A nanobody against a Penicillium CBM-cenC domain-containing protein

Target sequence, possibly one domain of the full protein: MALSACNVVSNPSFETGILNPWHASAVDVAKISNGTTAYSGNYFLNLQTAVGNRGNTISQSLKHLKPRSKYDFSVQVQMPSPSGSSYCSVYVYAGRNATVGAIASAQLFSFGEWTEVTGSYIARRDHDILNIVAACDSEDSSVTGNVLIDNISLTSGQCVWASD

Starting nanobody sequence: QVQLVESGGGLVQAGGSLRLSCAASGIEFDDFDMGWYRQAPGKERELVAGINSDGGDTYYADSVKGRFTISRDNAKNTVYLQMNSLKPEDTAVYYCAAILFELGLTFYWGQGTQVTVSS

This is the structural model for those sequences.
Amino acid sequence: MALSACNVVSNPSFETGILNPWHASAVDVAKISNGTTAYSGNYFLNLQTAVGNRGNTISQSLKHLKPRSKYDFSVQVQMPSPSGSSYCSVYVYAGRNATVGAIASAQLFSFGEWTEVTGSYIARRDHDILNIVAACDSEDSSVTGNVLIDNISLTSGQCVWASD
Amino acid sequence: QVQLVESGGGLVQAGGSLRLSCAASGIEFDDFDMGWYRQAPGKERELVAGINSDGGDTYYADSVKGRFTISRDNAKNTVYLQMNSLKPEDTAVYYCAAILFELGLTFYWGQGTQVTVSS
């Protein structure tokens, strides 16, 4: 598809059925699932959050960025049906400093519905790291939550669609 | 017990200004990044501005760049959001967040302050 050719994110909808090239912050917290609940295609990521109302992260290296170019970011996220969490938060950033590199963040209160989280990113060099962090807040902090992730996009506004 | 208390919201005409404050207690304030989020009715709570723990780095959403300024005073355990050139689409409940990225991600939230911008 023309949009996927412009997307600098690899495996952005998890349709390979495996996590690569995404890396998770802890063992066994990022699992590729399939089924009719996917936002697009057949697969999506189920990211388990951490105890203590702490988050877990998926990350990937971004390559072939155009320095000084603006990129539009979007991702579809969902809190699956109740897991003991009151809400979950998603925070998206580039690089190693989450505040300097912030792209987008949202707090999710609705269960079972895909929510679009959007932002923008200005590349400083031809490579970077994209991070997506999810955390859930529960009264019982020994309980973890889950955030479903699909359809990740990072595209330049200068990408040409007409060649398709 | 962690408490974040926002103040400074209110009703203002388009083009006007407001200054929000968030006083924090029960945390080691200078270990935390701080953020301002906003939530309009029927929408998700979105990040508007962020500032790192020592105040050296900031972030602004595209919709507020050039109009909003985040700052912090670690001696007073307070973060501020100066909002200039306000527009009706800035109408929302504004929430202060304390954010610790060490060992994952931890949020503490305030109860919010209403900002209403009339045309």

Residues are numbered sequentially along each chain, without an antibody numbering scheme. All structures and binding outcomes described here were computed, and none was measured.

The site was a face of strands bordered by loops. The nanobody's framework met the target's strand around Ser105 and Gln107 through Tyr37, Arg45 and Leu47, while framework Asp62 formed a salt bridge with target Lys70. CDR1 and CDR2 lay against the target stretch from Thr99 to Ile103, and CDR3 covered target Gly55, Ser89, Tyr91, Val133 and Ala135. Each mutant was made from, and compared with, the best design so far, called the parent.

The first mutant, L105F, was predicted to bind more weakly than the parent. In CDR3, Leu105 had packed against target Val133 and Ala135 while its backbone hydrogen-bonded to that of Gly55. Phenylalanine kept the hydrophobic character, but a rigid ring may have suited the space less well. The complex could not be modelled reliably enough to tell.

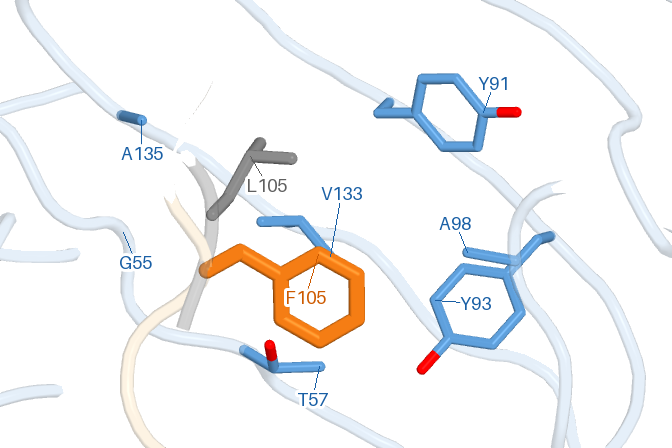
L105F near target Gly55, Tyr91, Val133 and Ala135, with the old side chain in gray, the new one in orange and the target's residues in blue. Only one of the repeated predictions is pictured each time, with dashes for its possible hydrogen bonds; some don't hold up in repeat predictions, and the text doesn't count them.

The computed effect of G104W was to reduce binding. Gly104 of CDR3 had only grazed target Gly55, whereas the tryptophan made a backbone hydrogen bond with it. That added contact did not explain the loss, which may have reflected the backbone freedom given up with glycine.

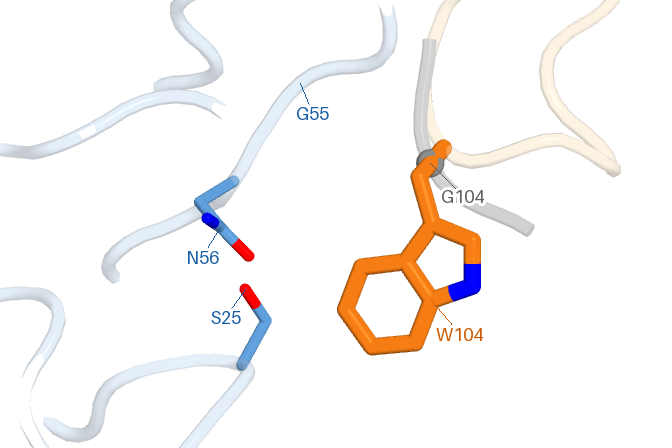
G104W beside target Ser25, Gly55 and Asn56.

Carrying F107Y, the nanobody was expected to attach far less firmly. Phe107 of CDR3 had rested against target Ser89, and the mutant had no dependable placement. Tyrosine adds only a hydroxyl, which suggested that the position had little room for extra length or polarity.

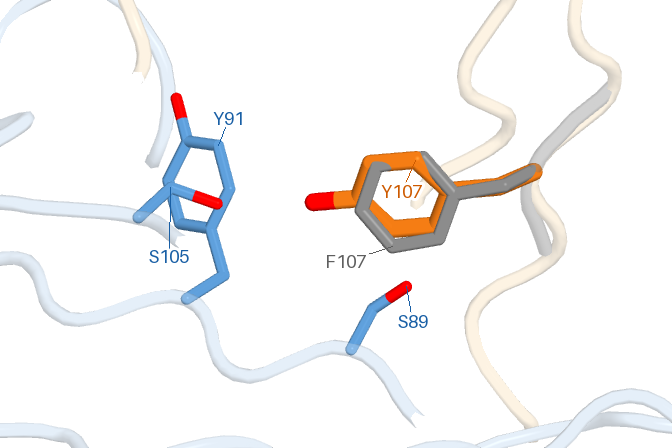
F107Y laid onto the parent's pose, with target Ser89, Tyr91 and Ser105.

With L105Y, predicted binding deteriorated sharply, and the pose was uncertain. A ring bearing a hydroxyl was plausibly both too bulky and too polar for the surface of target Val133 and Ala135 that leucine had covered.

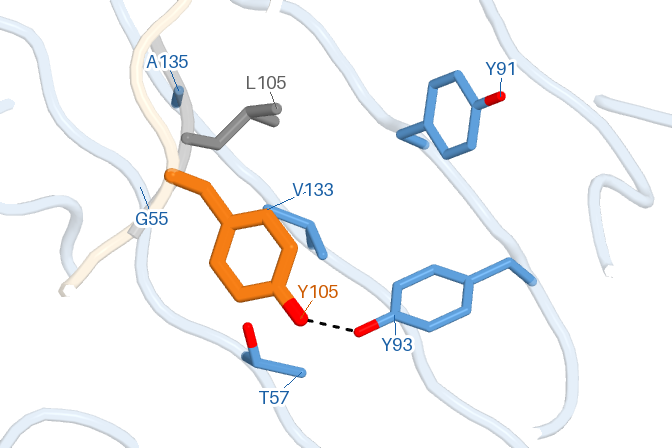
L105Y among target Gly55, Tyr91, Tyr93, Val133 and Ala135.

T106W was predicted to make a much poorer binder. Thr106 of CDR3 had only brushed target Asn53 and Arg54, so there was little contact to lose. No credible pose emerged, and one could only infer that the large indole crowded this target loop or reshaped CDR3.

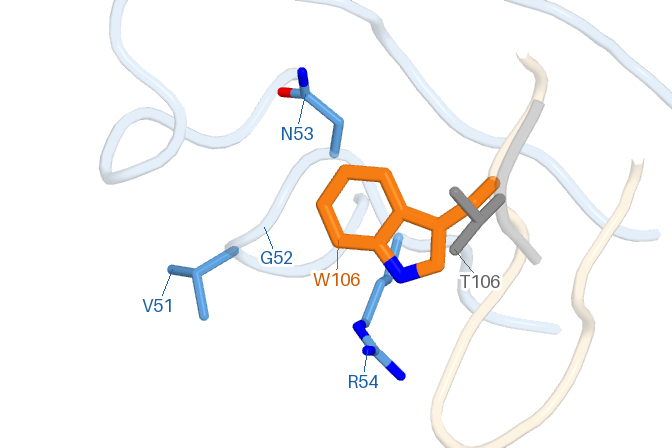
T106W laid onto the parent's pose, with target Gly52, Asn53 and Arg54.

Against the parent, G104S was computed to be much the weaker binder. The light contact with target Gly55 gave way to an unresolved arrangement. Since little serine did even more harm than tryptophan, size was an unlikely cause, and CDR3 may have needed a backbone conformation that glycine adopts most easily.

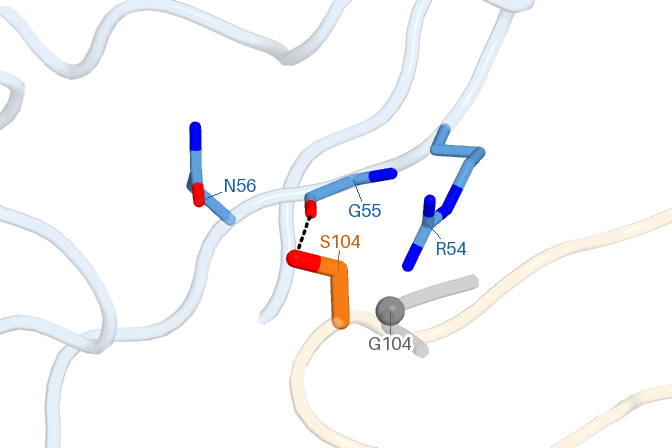
G104S beside target Arg54, Gly55 and Asn56.

The L105N mutant was predicted to show far weaker binding, and could not be placed with confidence. Asparagine is close to leucine in size, but target Val133 and Ala135 offered no side-chain partners for its amide. Burying it there would presumably have cost hydration for little return.

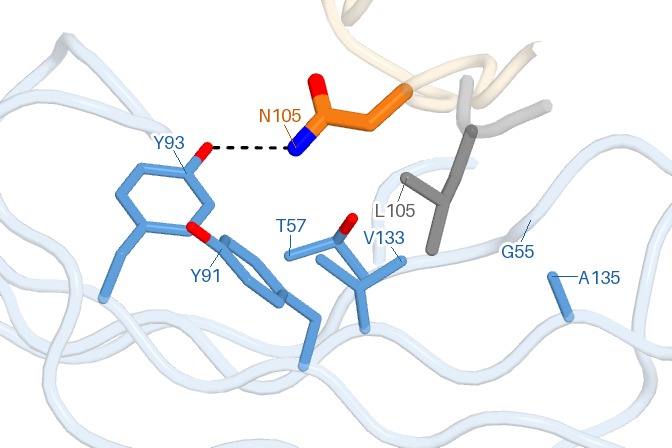
L105N among target Gly55, Thr57, Tyr91, Val133 and Ala135.

What L105M did to predicted binding was improve it. Methionine kept the backbone hydrogen bond to target Gly55 and the packing on Val133, and exchanged the contact with Ala135 for one with Tyr91. Its unbranched, flexible chain could apparently remain nonpolar while following a surface that the rings had fitted poorly. This mutant became the parent.

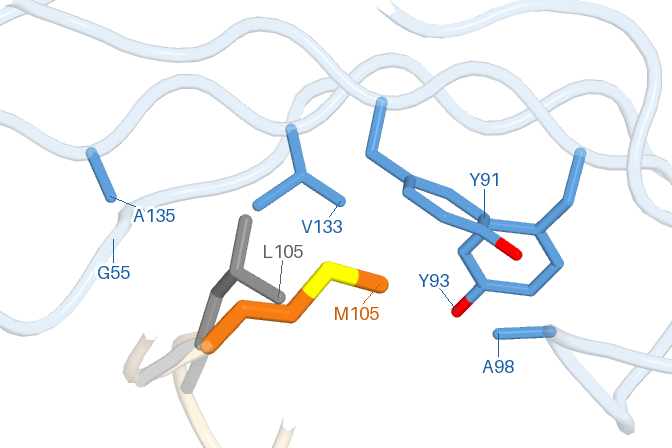
L105M among target Gly55, Tyr91, Val133 and Ala135.

Carrying L103E, the new parent was modelled as attaching far less firmly. Leu103 of CDR3 had made only glancing contact with target Arg54. A carboxylate might have complemented that arginine, but no trustworthy pose was obtained, and the contacts left the loss unexplained.

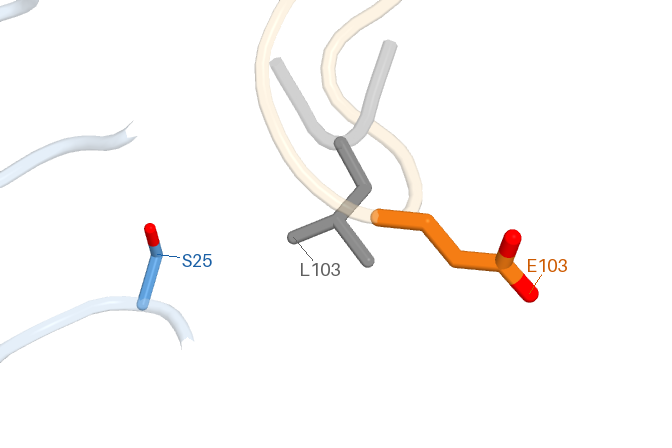
L103E with target Ser25.

For F107I, the prediction was a steep decline in binding. In the methionine-bearing parent, Phe107 packed against target Tyr91 and Ala135 as well as Ser89. The mutant's pose was doubtful, but a shorter, β-branched side chain probably could not span the patch that the flat ring had covered.

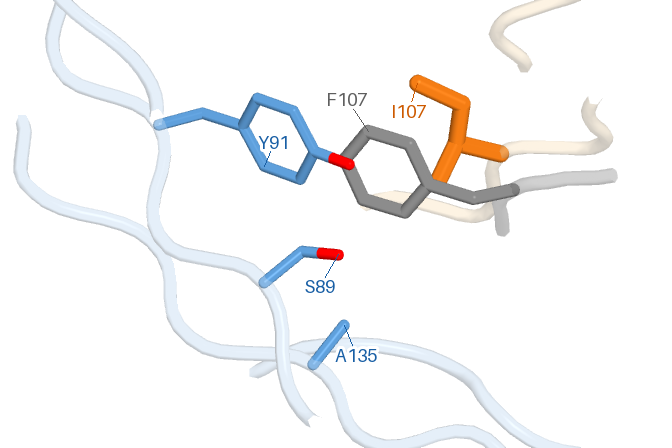
F107I with target Ser89, Tyr91 and Ala135.

F107L likewise gave a far poorer binder by prediction, again without a settled pose. Moving the branch outward did not rescue the fit against target Ser89, Tyr91 and Ala135, so hydrophobicity alone seemed insufficient here.

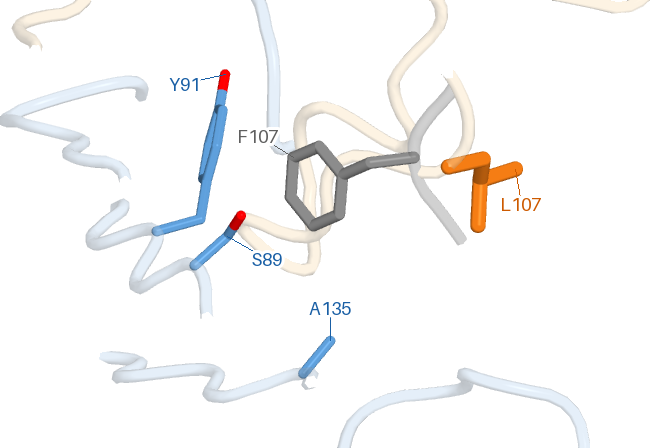
F107L laid onto the parent's pose, with target Ser89, Tyr91 and Ala135.

Compared with the parent, N52D was expected to be the weaker binder by a wide margin. Asn52 of CDR2 had packed against target Thr99, while the mutant's contacts could not be established. Aspartate kept the shape but added a charge, perhaps unwelcome against an uncharged target loop that the nanobody's Asp33 and Asp57 already touched.

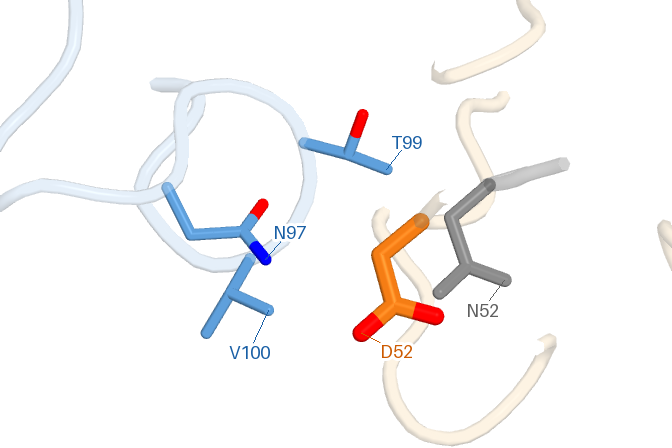
N52D beside target Asn97, Thr99 and Val100.

The F101R mutant was computed to show much weaker binding. Phe101 of CDR3 had lain against target Tyr91 and Ala98. Arginine can stack on aromatic rings, but no convincing pose supported that here, and its charge probably suited this largely nonpolar contact badly.

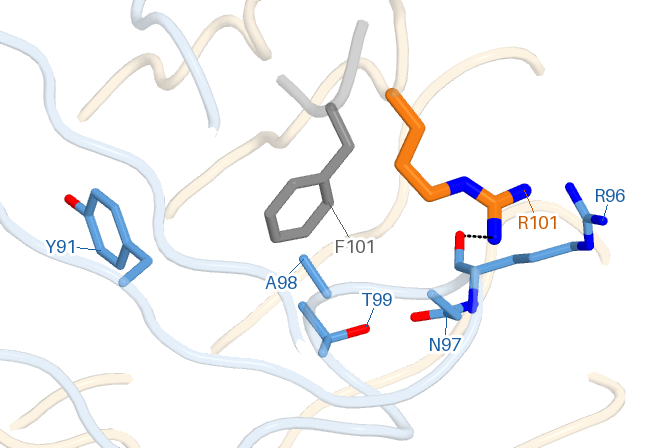
F101R near target Tyr91, Arg96 and Ala98.

The modelled effect of Y59Q was to reduce binding greatly. Tyr59 of CDR2 had packed on target Ala102 and hydrogen-bonded to the backbone of Ile103. Glutamine can also form hydrogen bonds, but it presumably lacked the reach and rigid surface to do both jobs. Its own placement remained unclear.

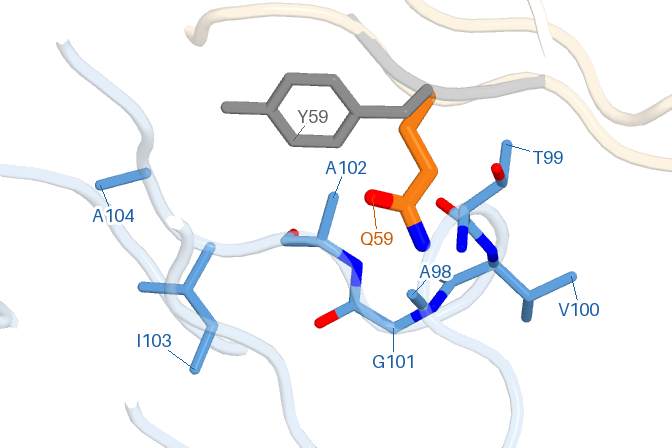
Y59Q laid onto the parent's pose, with target Ala102, Ile103 and neighbouring residues.

Carrying G50A, the nanobody was predicted to attach more firmly. This CDR2 residue only skimmed target Thr99 both before and after, so the contacts did not account for the gain. The methyl group may have filled a small space or steadied the local backbone. The substitution joined L105M in the parent.

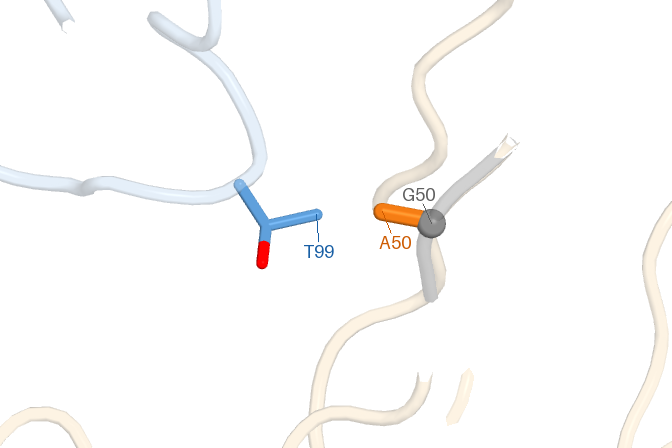
G50A beside target Thr99.

With M105F, computed binding deteriorated markedly. The phenylalanine retained the backbone hydrogen bond to target Gly55 and the contact with Val133, but packed on Tyr93 in place of Tyr91. The ring thus seemed unable to follow methionine's path, in keeping with the earlier aromatic substitutions at this position.

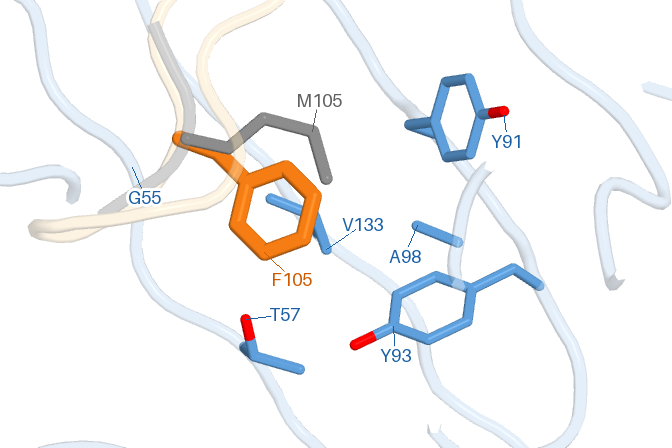
M105F among target Gly55, Tyr91, Tyr93 and Val133.

F107H was predicted to yield a far poorer binder, with no well-defined pose. Histidine preserved a flat ring, but a smaller and more polar one. Taken with tyrosine, isoleucine and leucine, it suggested that the patch formed by target Ser89, Tyr91 and Ala135 selected for both the shape and the nonpolar character of phenylalanine.

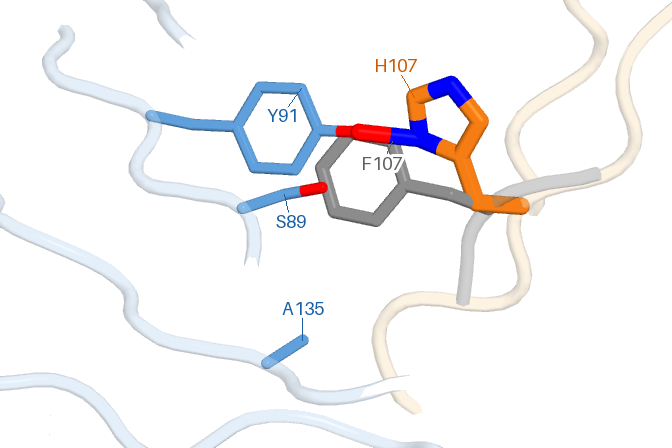
F107H with target Ser89, Tyr91 and Ala135.

Against the parent that now carried Ala50, L103E was predicted to be the stronger binder. Where leucine had hardly reached target Arg54, glutamate formed a salt bridge with it, and framework Gln39 regained the packing on target Phe109 seen in the starting design. Charge pairing plausibly supplied the gain. The same substitution had fared very badly before G50A, so either its benefit depended on Ala50 or the prediction was unsteady at this position. It was carried forward.

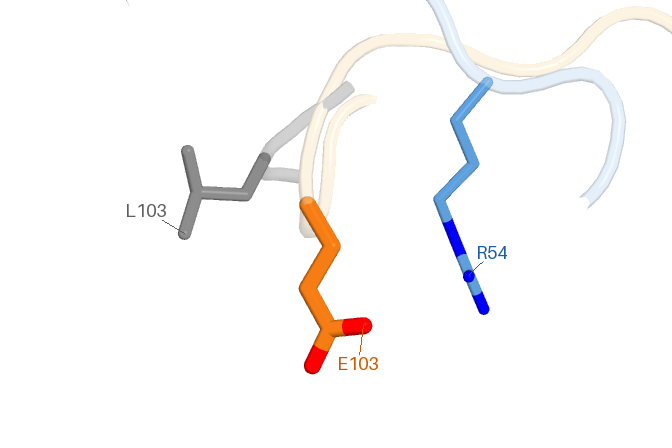
L103E beside target Arg54.

The best design overall was G50A/L103E/L105M. It was predicted to bind far better than the starting nanobody, and its interface was modelled with confidence.

Final nanobody sequence: QVQLVESGGGLVQAGGSLRLSCAASGIEFDDFDMGWYRQAPGKERELVAAINSDGGDTYYADSVKGRFTISRDNAKNTVYLQMNSLKPEDTAVYYCAAILFEEGMTFYWGQGTQVTVSS

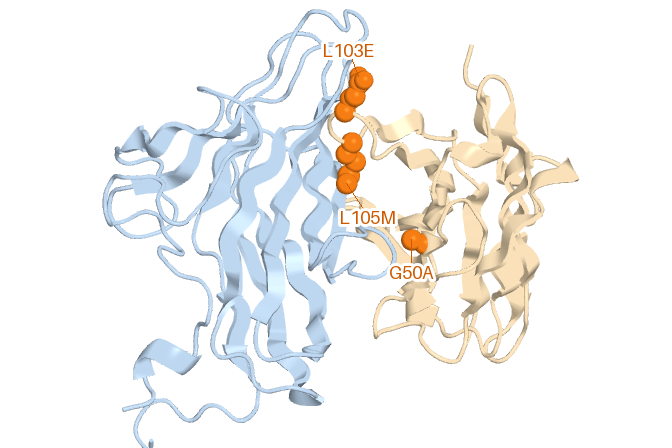
The whole final complex, with the target in pale blue, the nanobody in pale orange and the side chains of G50A/L103E/L105M as orange spheres.

For this target, the predictions favored a closely fitted, nonpolar CDR3 surface over target Tyr91 and its neighbours. That meant phenylalanine at nanobody positions 101 and 107 and a flexible methionine at 105, with glycine retained at 104 and threonine at 106. Glutamate at 103 was favored opposite target Arg54, though only in the presence of Ala50. In CDR2, the preference was for alanine at 50, neutral asparagine at 52, and tyrosine at 59 to reach the backbone of target Ile103. The nanobody's Asp33, Tyr37, Arg45, Leu47 and Asp62 provided hydrogen bonds, packing and a salt bridge in both the starting and final models, but were never varied.

The predictions disfavored rings or an amide at nanobody position 105, either replacement tried for Gly104, bulk at 106, a charge at 52 or 101, glutamine at 59, and even conservative replacements of Phe107.